# Reading a Minibinder Against a Diguanylate Cyclase

The target is a diguanylate cyclase from Burkholderiaceae, possibly one domain of it: MNRAHFFKLADKEVERSKRSGKPLSFVMIDADHFKRVNDTAGHQAGDKVLTQIVLEARRSLRSIDVIARLGGEEFCLMLPATAADGAMLIAERIRATIEALRIETEAGQLAGTVSLGCASLTNEIASVQELLAVADKALYTAKETGRNRVEG

The starting design is a minibinder of 93 residues: QRGERPMTDEDVEELLDKIESLFPEEVITPESERAKREARRAFRARAAERIIGREAYQIKMRLRYQAAFAPPEQQSALLREGYEQLAELARGQ

Predicted complex (target, then binder):
């Protein structure tokens, strides 16, 4: 899903959740040291890493959940009807699954990790931009404090 | 606030590459490349002196949203301006 389409869906879902009172969460995901993977194993290996991240994330998601690529190695999940605790659990499951992956490439087996940042809809965090800002801040903290972790 | 520290050289390169990846390859111009080099230089010169990583990532967050909706003819300028904003942040302006 491209960024523009994701943002349009997200705007609608934020408004739906505000009217219904149901929870809504975002999870930002970033591939740890992705430039290093590309530099040492080539861009085709890097693309395989990104593909595996999407595949493994999908296995942890419901059909109503959305995943979108928002940057080169950055992904965002939108999780309808999911409160902060639920988002943290889903994010940790994704983190652990990816940590355990061994990805076959022409350069051999690669291992990698992701860092994740969660944000949930509140009275104060009430727009797509605010949810992304909070999730991005949490993601930055995860990366700054060691990577391969979930913050929320 | 937990986790605030000066950006490393690796952090700077990662941020600049993430910003570039918000845009199609054909948006890259000599002007935006120059702005990228200036931002890199400014951040590396000031990295040990200032804790500005959070503010730098907020610039990236705004660019992500802007790039998603900007018409194609505006995207080269957005990329260049984003790098210029980063350079000004690093210099304290």
């Amino acid at each position: 899903m491209n960024r523009a389409h994701f943002f349009k869906l997200a705007d609608k879902e934020v408004e739906r959740s505000k009217r219904s009172g149901k929870p809504l969460s975002f999870v930002m995901i970033d591939a740890d040291h992705f430039k290093r993977v590309n530099d040492t194993a080539g861009h085709q290996a890097g693309d395989k890493v990104l593909t595996q991240i999407v595949l493994e994330a999908r296995r942890s998601l419901r059909s109503i959940d959305v995943i979108a690529r928002l940057g080169g190695e950055e992904f965002c999940l939108m999780l309808p009807a999911t409160a902060a605790d639920g988002a943290m659990l889903i994010a940790e499951r994704i983190r652990a699954t990816i940590e355990a992956l061994r990805i076959e490439t022409e350069a051999g087996q690669l291992a990698g990790t992701v860092s994740l940042g969660c944000a949930s809809l509140t009275n104060e965090i009430a727009s797509v931009q605010e949810l992304l800002a909070v999730a991005d801040k949490a993601l930055y903290t995860a990366k700054e404090t060691g990577r391969n972790r979930v913050e929320g | 606030q937990r986790g605030e520290r000066p950006m490393t050289d690796e952090d700077v390169e990662e941020l600049l590459d993430k910003i570039e990846s918000l845009f199609p390859e054909e948006v890259i111009t000599p002007e935006s490349e120059r702005a990228k080099r200036e931002a890199r230089r400014a951040f590396r010169a000031r990295a040990a002196e200032r804790i500005i990583g959070r503010e730098a990532y907020q610039i990236k967050m705004r660019l992500r949203y802007q790039a998603a909706f900007a018409p194609p003819e505006q995207q080269s300028a957005l990329l260049r301006e984003g790098y210029e904003q980063l350079a000004e942040l690093a210099r304290g302006q």

Everything below, structures and binding effects alike, is computed; nothing has been measured in a laboratory.

## E10Y + D11E + S21F + L22F

What happens when four positions along the binder's helix 1 change together, with E10Y, D11E, S21F and L22F?

The mutant is predicted to bind more weakly than the starting design, which stays the working design. In that design, the binder's E10 forms a salt bridge with target R36 and an H-bond to H33, D11 pairs with R147, the side chain of S21 H-bonds to the backbone of G72, and the backbone of L22 H-bonds to R3. For the mutant, the model settles on no clear placement, so there are no new contacts to read. Losing the charge of E10 and adding bulky rings at 21 and 22 may both hurt, but the four mutations can't be separated.

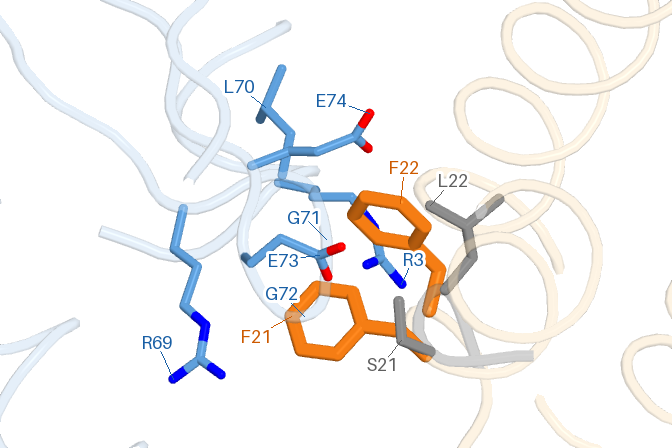
S21F and L22F laid onto the earlier design's pose, with the old side chains in gray, the new ones in orange and target residues R3, R69, L70, G71, G72, E73 and E74 in blue. These views use one predicted model apiece and draw its polar contacts as dashes; the text goes by what most predictions agree on, which may be fewer bonds.

## Y65M

Helix 3 of the binder carries a tyrosine at position 65. Does a methionine there help or hurt?

Predicted binding is stronger, and Y65M joins the working design. Y65 rests against target F7; M65 keeps that contact and adds Q129, while the neighboring binder residue M61 now reaches L132. A plausible reason is that methionine's flexible, greasy chain suits this nonpolar patch at least as well as the ring did.

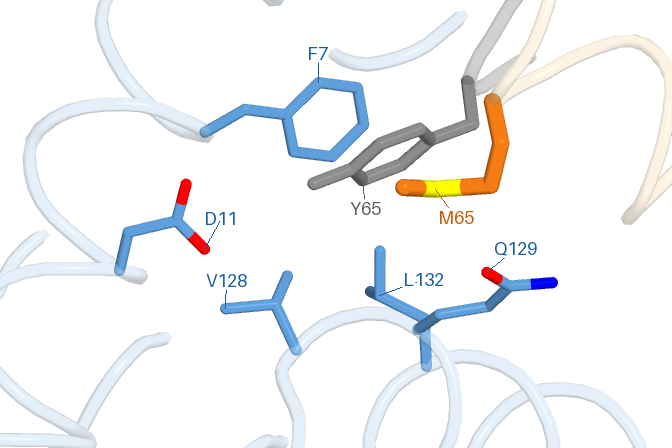
Y65M, with target residues F7, D11, V128, Q129 and L132.

## R54Y + K60F + M65R + S76N

Now three helix 3 positions change at once, R54Y, K60F and M65R, along with S76N on helix 4. Where does that leave the binder?

The model predicts improved binding, and all four mutations are carried forward. R54 only brushed target K137 and Y140; Y54 lies firmly against both, and its backbone H-bonds to Y140. The other changes look less favorable: K60 gives up salt bridges with E74 and D136 for F60's packing on E74, R65 grazes F7 where M65 had packed, and position 76 touches nothing steadily before or after. Elsewhere, Y57 gains an H-bond to E74. The better contacts of Y54 may outweigh the losses, though this mutant alone can't prove it.

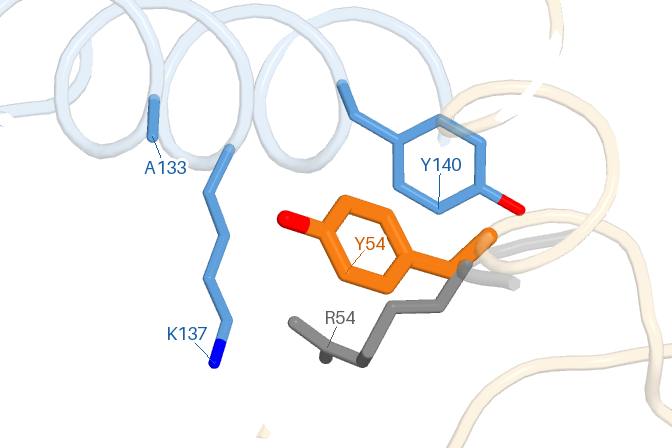
R54Y, with target residues A133, K137 and Y140.

## A68V

A68 sits on helix 3 of the binder. What does the slightly larger valine do there?

It is predicted to impair binding, so A68 stays. V68 still packs on target R3 and F7, and even adds A4. But its neighbor on the binder, F69, loses its packing on A4 and F7, and E4 comes away from Y140. The likely reading is that the extra bulk gains a little locally while disturbing a larger side chain next door.

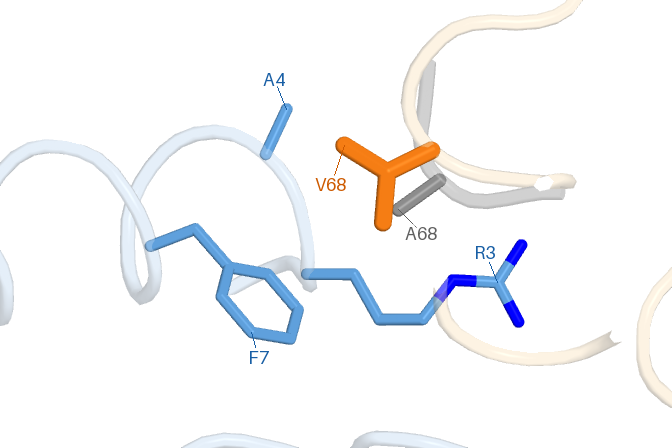
A68V, with target residues R3, A4 and F7.

## D11F + E14N + Y57K + F60Y

Suppose two acids on helix 1 are replaced, by D11F and E14N, along with two rings on helix 3, by Y57K and F60Y. Can the interface absorb it?

This mutant is much less likely to bind, by the model, and the working design is unchanged. Before the change, E14 pairs with target R147, Y57 packs on D136 and Y140 and H-bonds to E74, F60 packs on E74, and D11 sits near the like-charged E144. Afterward no reliable placement emerges. Losing the E14 charge and the Y57 ring together could account for much of the drop, but no single mutation can be blamed.

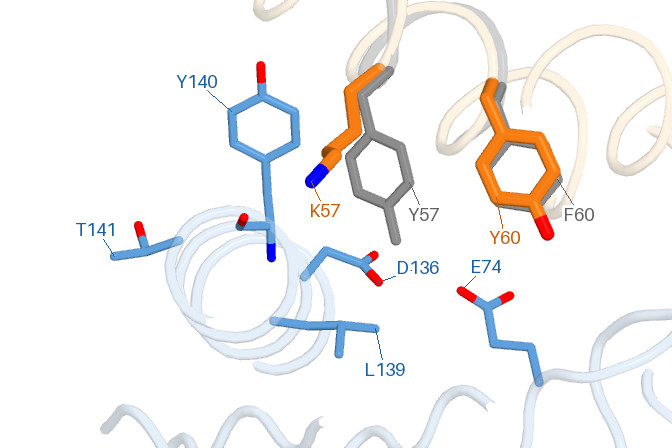
Y57K and F60Y laid onto the earlier design's pose, with target residues E74, D136, L139, Y140 and T141.

## L22I

L22, near the end of helix 1, can be swapped for isoleucine, its equal in size and greasiness. Does so small a change register?

It does: predicted binding is weaker, and L22 is kept. The listed contact is the same in both versions, an H-bond from the binder's backbone at 22 to target R3, so the contacts don't explain the result. What differs is where the side chain branches, which hints that shape matters here.

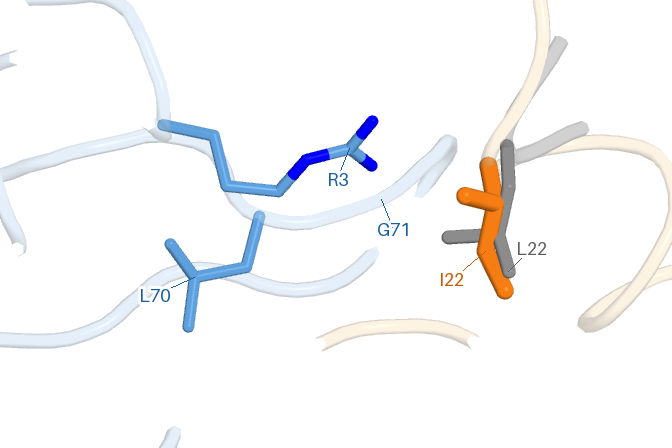
L22I, with target residues R3, L70 and G71.

## E14Q

At position 14 on helix 1, glutamine keeps the length of glutamate but drops its charge. Is length enough?

The mutation is predicted to diminish binding, and E14 remains. E14 forms a salt bridge with target R147, while Q14 makes no steady contact with the target. The simplest inference is that the negative charge, not the length, holds this side chain to R147.

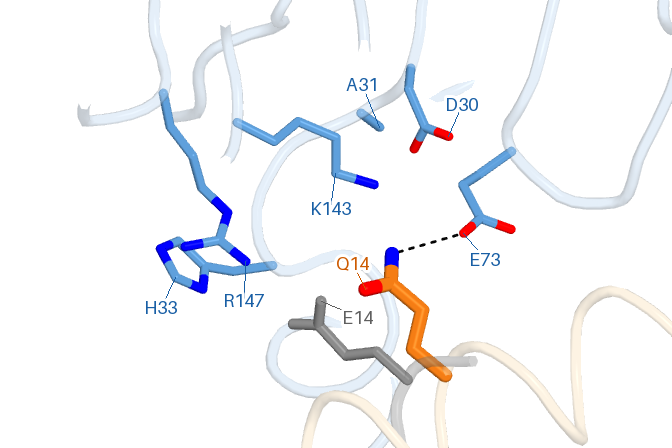
E14Q, with target residues D30, A31, H33, E73, K143 and R147.

## S21H

S21, on helix 1, is small and polar. What if it becomes histidine, with a much larger ring?

The mutant is more likely to bind, by the model, and S21H enters the working design. Yet the contacts seem to point the other way. The S21 side chain H-bonds to the backbone of target G72, whereas H21 merely skims G71 and G72. Binder residue D17 also loses its salt bridge with K35, and E4 its packing on Y140. Nothing in this list explains the gain.

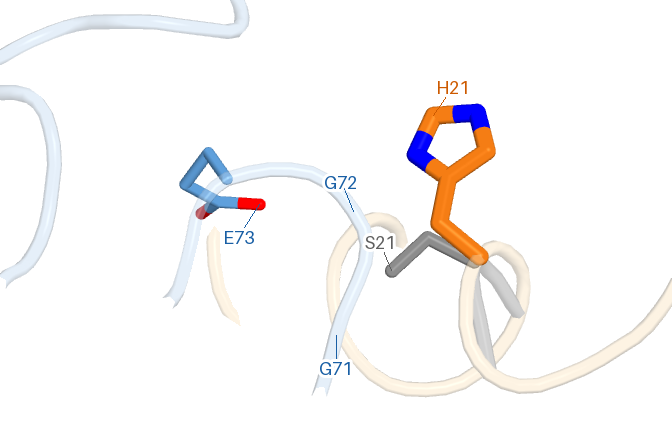
S21H, with target residues G71, G72 and E73.

## R2P

Near the start of the binder, in a loop, R2 can become proline. Does this end of the chain matter?

Predicted binding is essentially unchanged, so the mutation is not carried forward. R2 scarcely reaches target T145, while P2 packs on K137 and Y140. The new packing may simply offset the loss of a positive charge, leaving no net benefit.

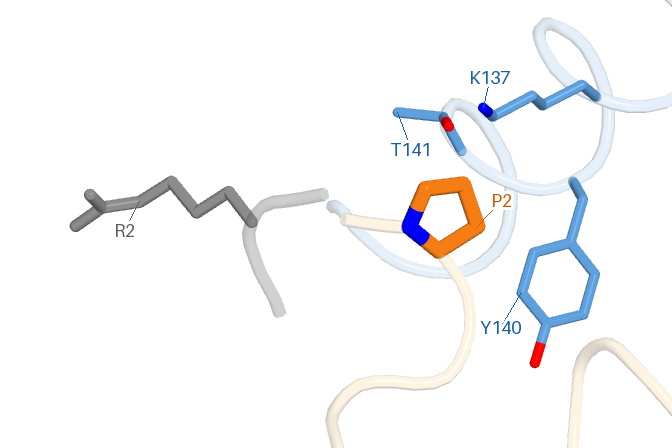
R2P, the old binder laid onto the new pose, with target residues K137, Y140 and T141.

## R5N

A few residues along the same loop is R5. Can the shorter, neutral asparagine replace it?

The model predicts weaker binding, and R5 stays. R5 forms a salt bridge with target E144; N5 still reaches E144, but only through an H-bond. Exchanging a full positive charge for a neutral group next to an acid is a reasonable explanation.

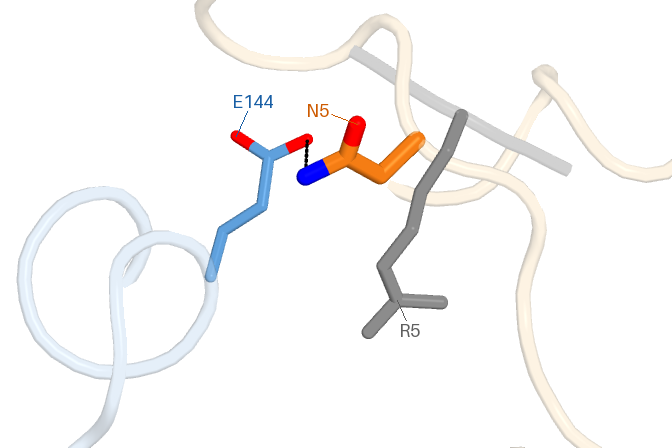
R5N, with target residue E144.

## M61T

M61 lies on helix 3 of the binder. What follows from trading it for the smaller, more polar threonine?

Binding is predicted to improve, and M61T is carried forward. Both M61 and T61 pack on target D136, so the contact list barely separates them. Threonine's polar side chain may simply be more at ease beside an acid than methionine's greasy one.

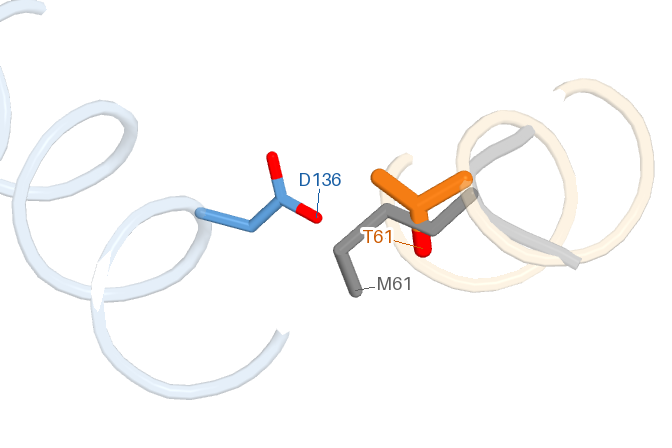
M61T, with target residue D136.

## R5N, on the new working design

With T61 now in place, does R5N in the binder's loop fare any differently?

No: the mutation is again predicted to impair binding, and R5 is retained. The salt bridge with target E144 gives way to an H-bond from the binder's own backbone at N5. D11 also moves out of E144's vicinity, easing a like-charge approach, but that relief evidently doesn't compensate. The loss of R5's charge remains the likeliest cause.

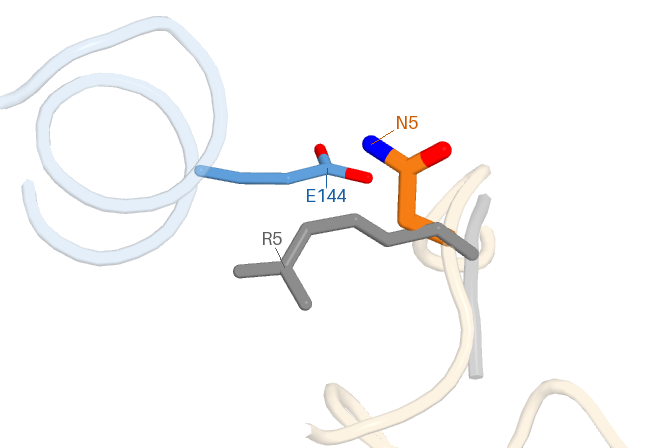
R5N in the later design, with target residue E144.

## Y54R

Position 54 on helix 3 began as arginine and is now tyrosine. What if arginine returns, this time alone?

Predicted binding is far weaker, and Y54 stays. On paper R54 looks busy: it packs on target Y140, H-bonds to T141 and forms a salt bridge with E144, while D11 and D17 gain salt bridges with R147 and K35. But packing on K137 disappears, as do the backbone H-bond to Y140 and R5's own salt bridge with E144. An aromatic ring can lie against K137 without the charge conflict that arginine brings, which may be why the tyrosine is favored.

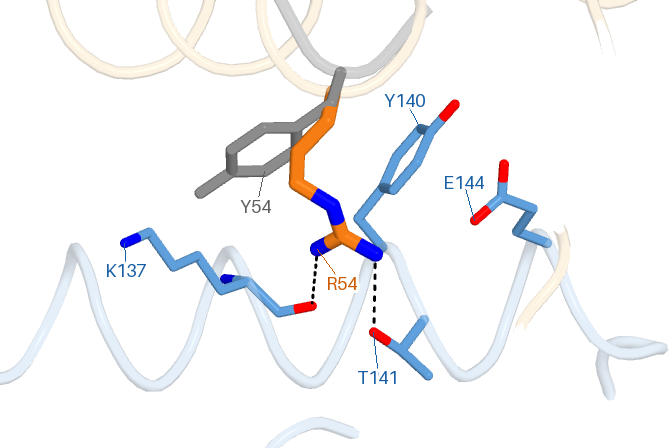
Y54R, with target residues K137, Y140, T141 and E144.

## E14N

Helix 1's E14 faces another neutral replacement, the shorter asparagine. Does it behave like glutamine?

Not quite: the model sees about the same binding as before, and E14 is kept. In the current working design, E14 pairs with target R147 but also sits near the acids D30 and E73. N14 only grazes K35 and R147. Losing the attraction may be balanced by losing the repulsion, a repulsion not seen in the design where E14Q was tried.

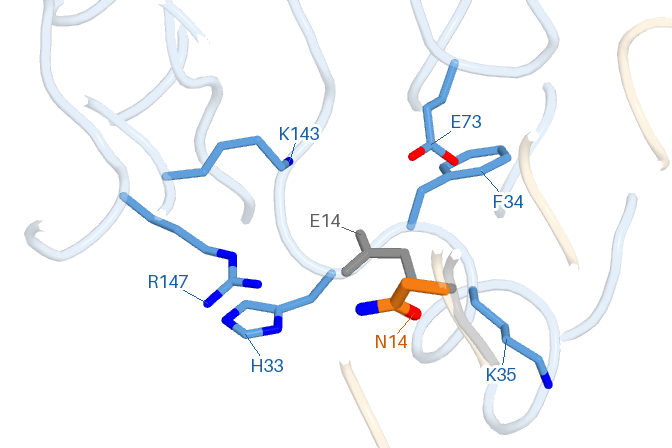
E14N, with target residues H33, F34, K35, E73, K143 and R147.

## E10D + E13Q + K18Y + A68S

Three helix 1 mutations, E10D, E13Q and K18Y, now combine with A68S on helix 3. How well does the interface tolerate them?

Poorly: predicted binding drops sharply, and none is kept. In the working design, E10 pairs with target R36, E13 packs on K35, K18 forms salt bridges with D30, E73 and E74, and A68 packs on R3 and F7. The mutant has no dependable pose. Removing K18's positive charge from among three acids is a natural suspect, but the mutations were not tested separately.

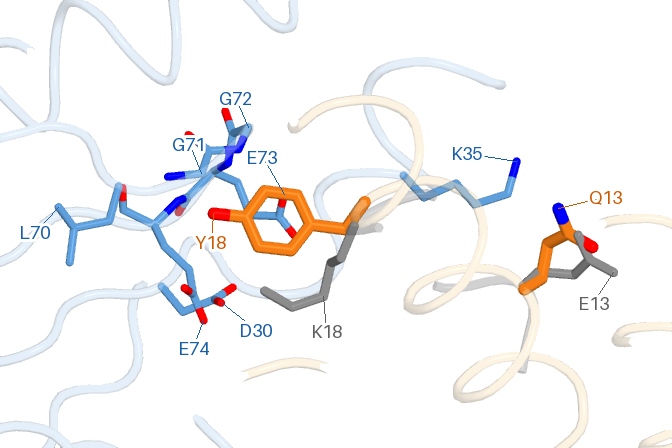
E13Q and K18Y laid onto the earlier design's pose, with target residues D30, K35, L70, G71, G72, E73 and E74.

## H21S

Finally, helix 1's H21 goes back to serine. Does the original residue do better in the present design?

It is predicted to weaken binding, so H21 stays. S21 recovers its side-chain H-bond to the backbone of target G72, and R5, D11 and D17 all pick up polar contacts with E144, R147 and K35. The model still prefers histidine, and the contacts again fail to say why.

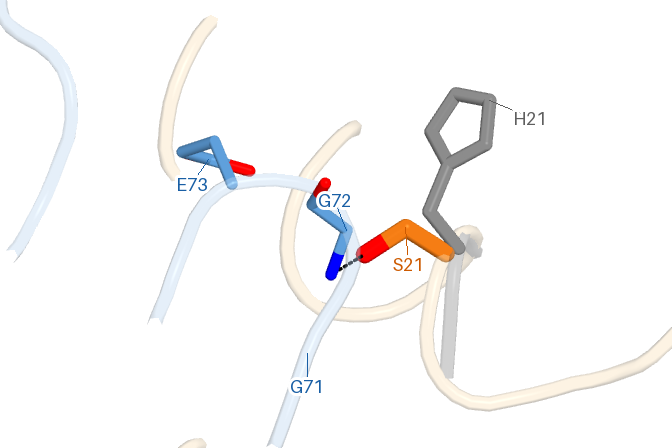
H21S, with target residues G71, G72 and E73.

## The final design

The best design is the M61T mutant, which also carries R54Y, K60F, S21H, S76N and arginine at position 65. Its binding is predicted to be far stronger than the starting design's: QRGERPMTDEDVEELLDKIEHLFPEEVITPESERAKREARRAFRARAAERIIGYEAYQIFTRLRRQAAFAPPEQQNALLREGYEQLAELARGQ

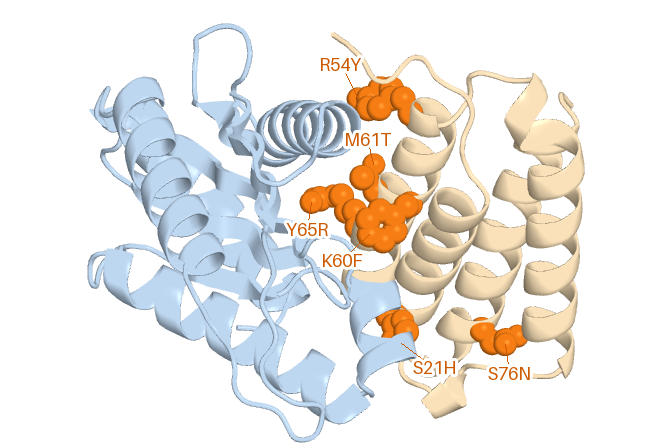
The whole final complex, with the target in pale blue, the binder in pale orange and the side chains that differ from the start as orange spheres.

## What this target wants from a binder

The predictions favor two helices with different jobs, helped by one loop residue.

Helix 1 matches charges. Acids at 10 and 14 face target R36 and R147, and a base at 18 faces D30, E73 and E74. The evidence at 14 is mixed: glutamine is predicted to hurt, while asparagine, in a later design, is neutral. Positions 10 and 18 changed only in groups, so their importance is inferred from their contacts. Leucine is favored over isoleucine at 22, and histidine over serine at 21, for reasons the contacts don't reveal. In the loop, R5 should keep its positive charge opposite E144.

Helix 3 supplies the packing. The clearest preference is a tyrosine at 54, against K137 and Y140; returning to arginine is costly even though it makes new polar contacts. Threonine suits 61, beside D136. A small residue suits 68, where valine appears to disturb F69's hold on A4 and F7. Y57 and F60 make useful-looking contacts with E74 and its surroundings, but neither was tested alone. At 65, methionine beats tyrosine, while the later arginine came in with other mutations and can't be judged separately.

What to avoid, by these predictions, is neutralizing R5, putting a positive charge at 54, adding bulk at 68, or changing several contact residues at once. A longer contact list is no guarantee either: Y54R and H21S both gain polar contacts and are still predicted to bind less well.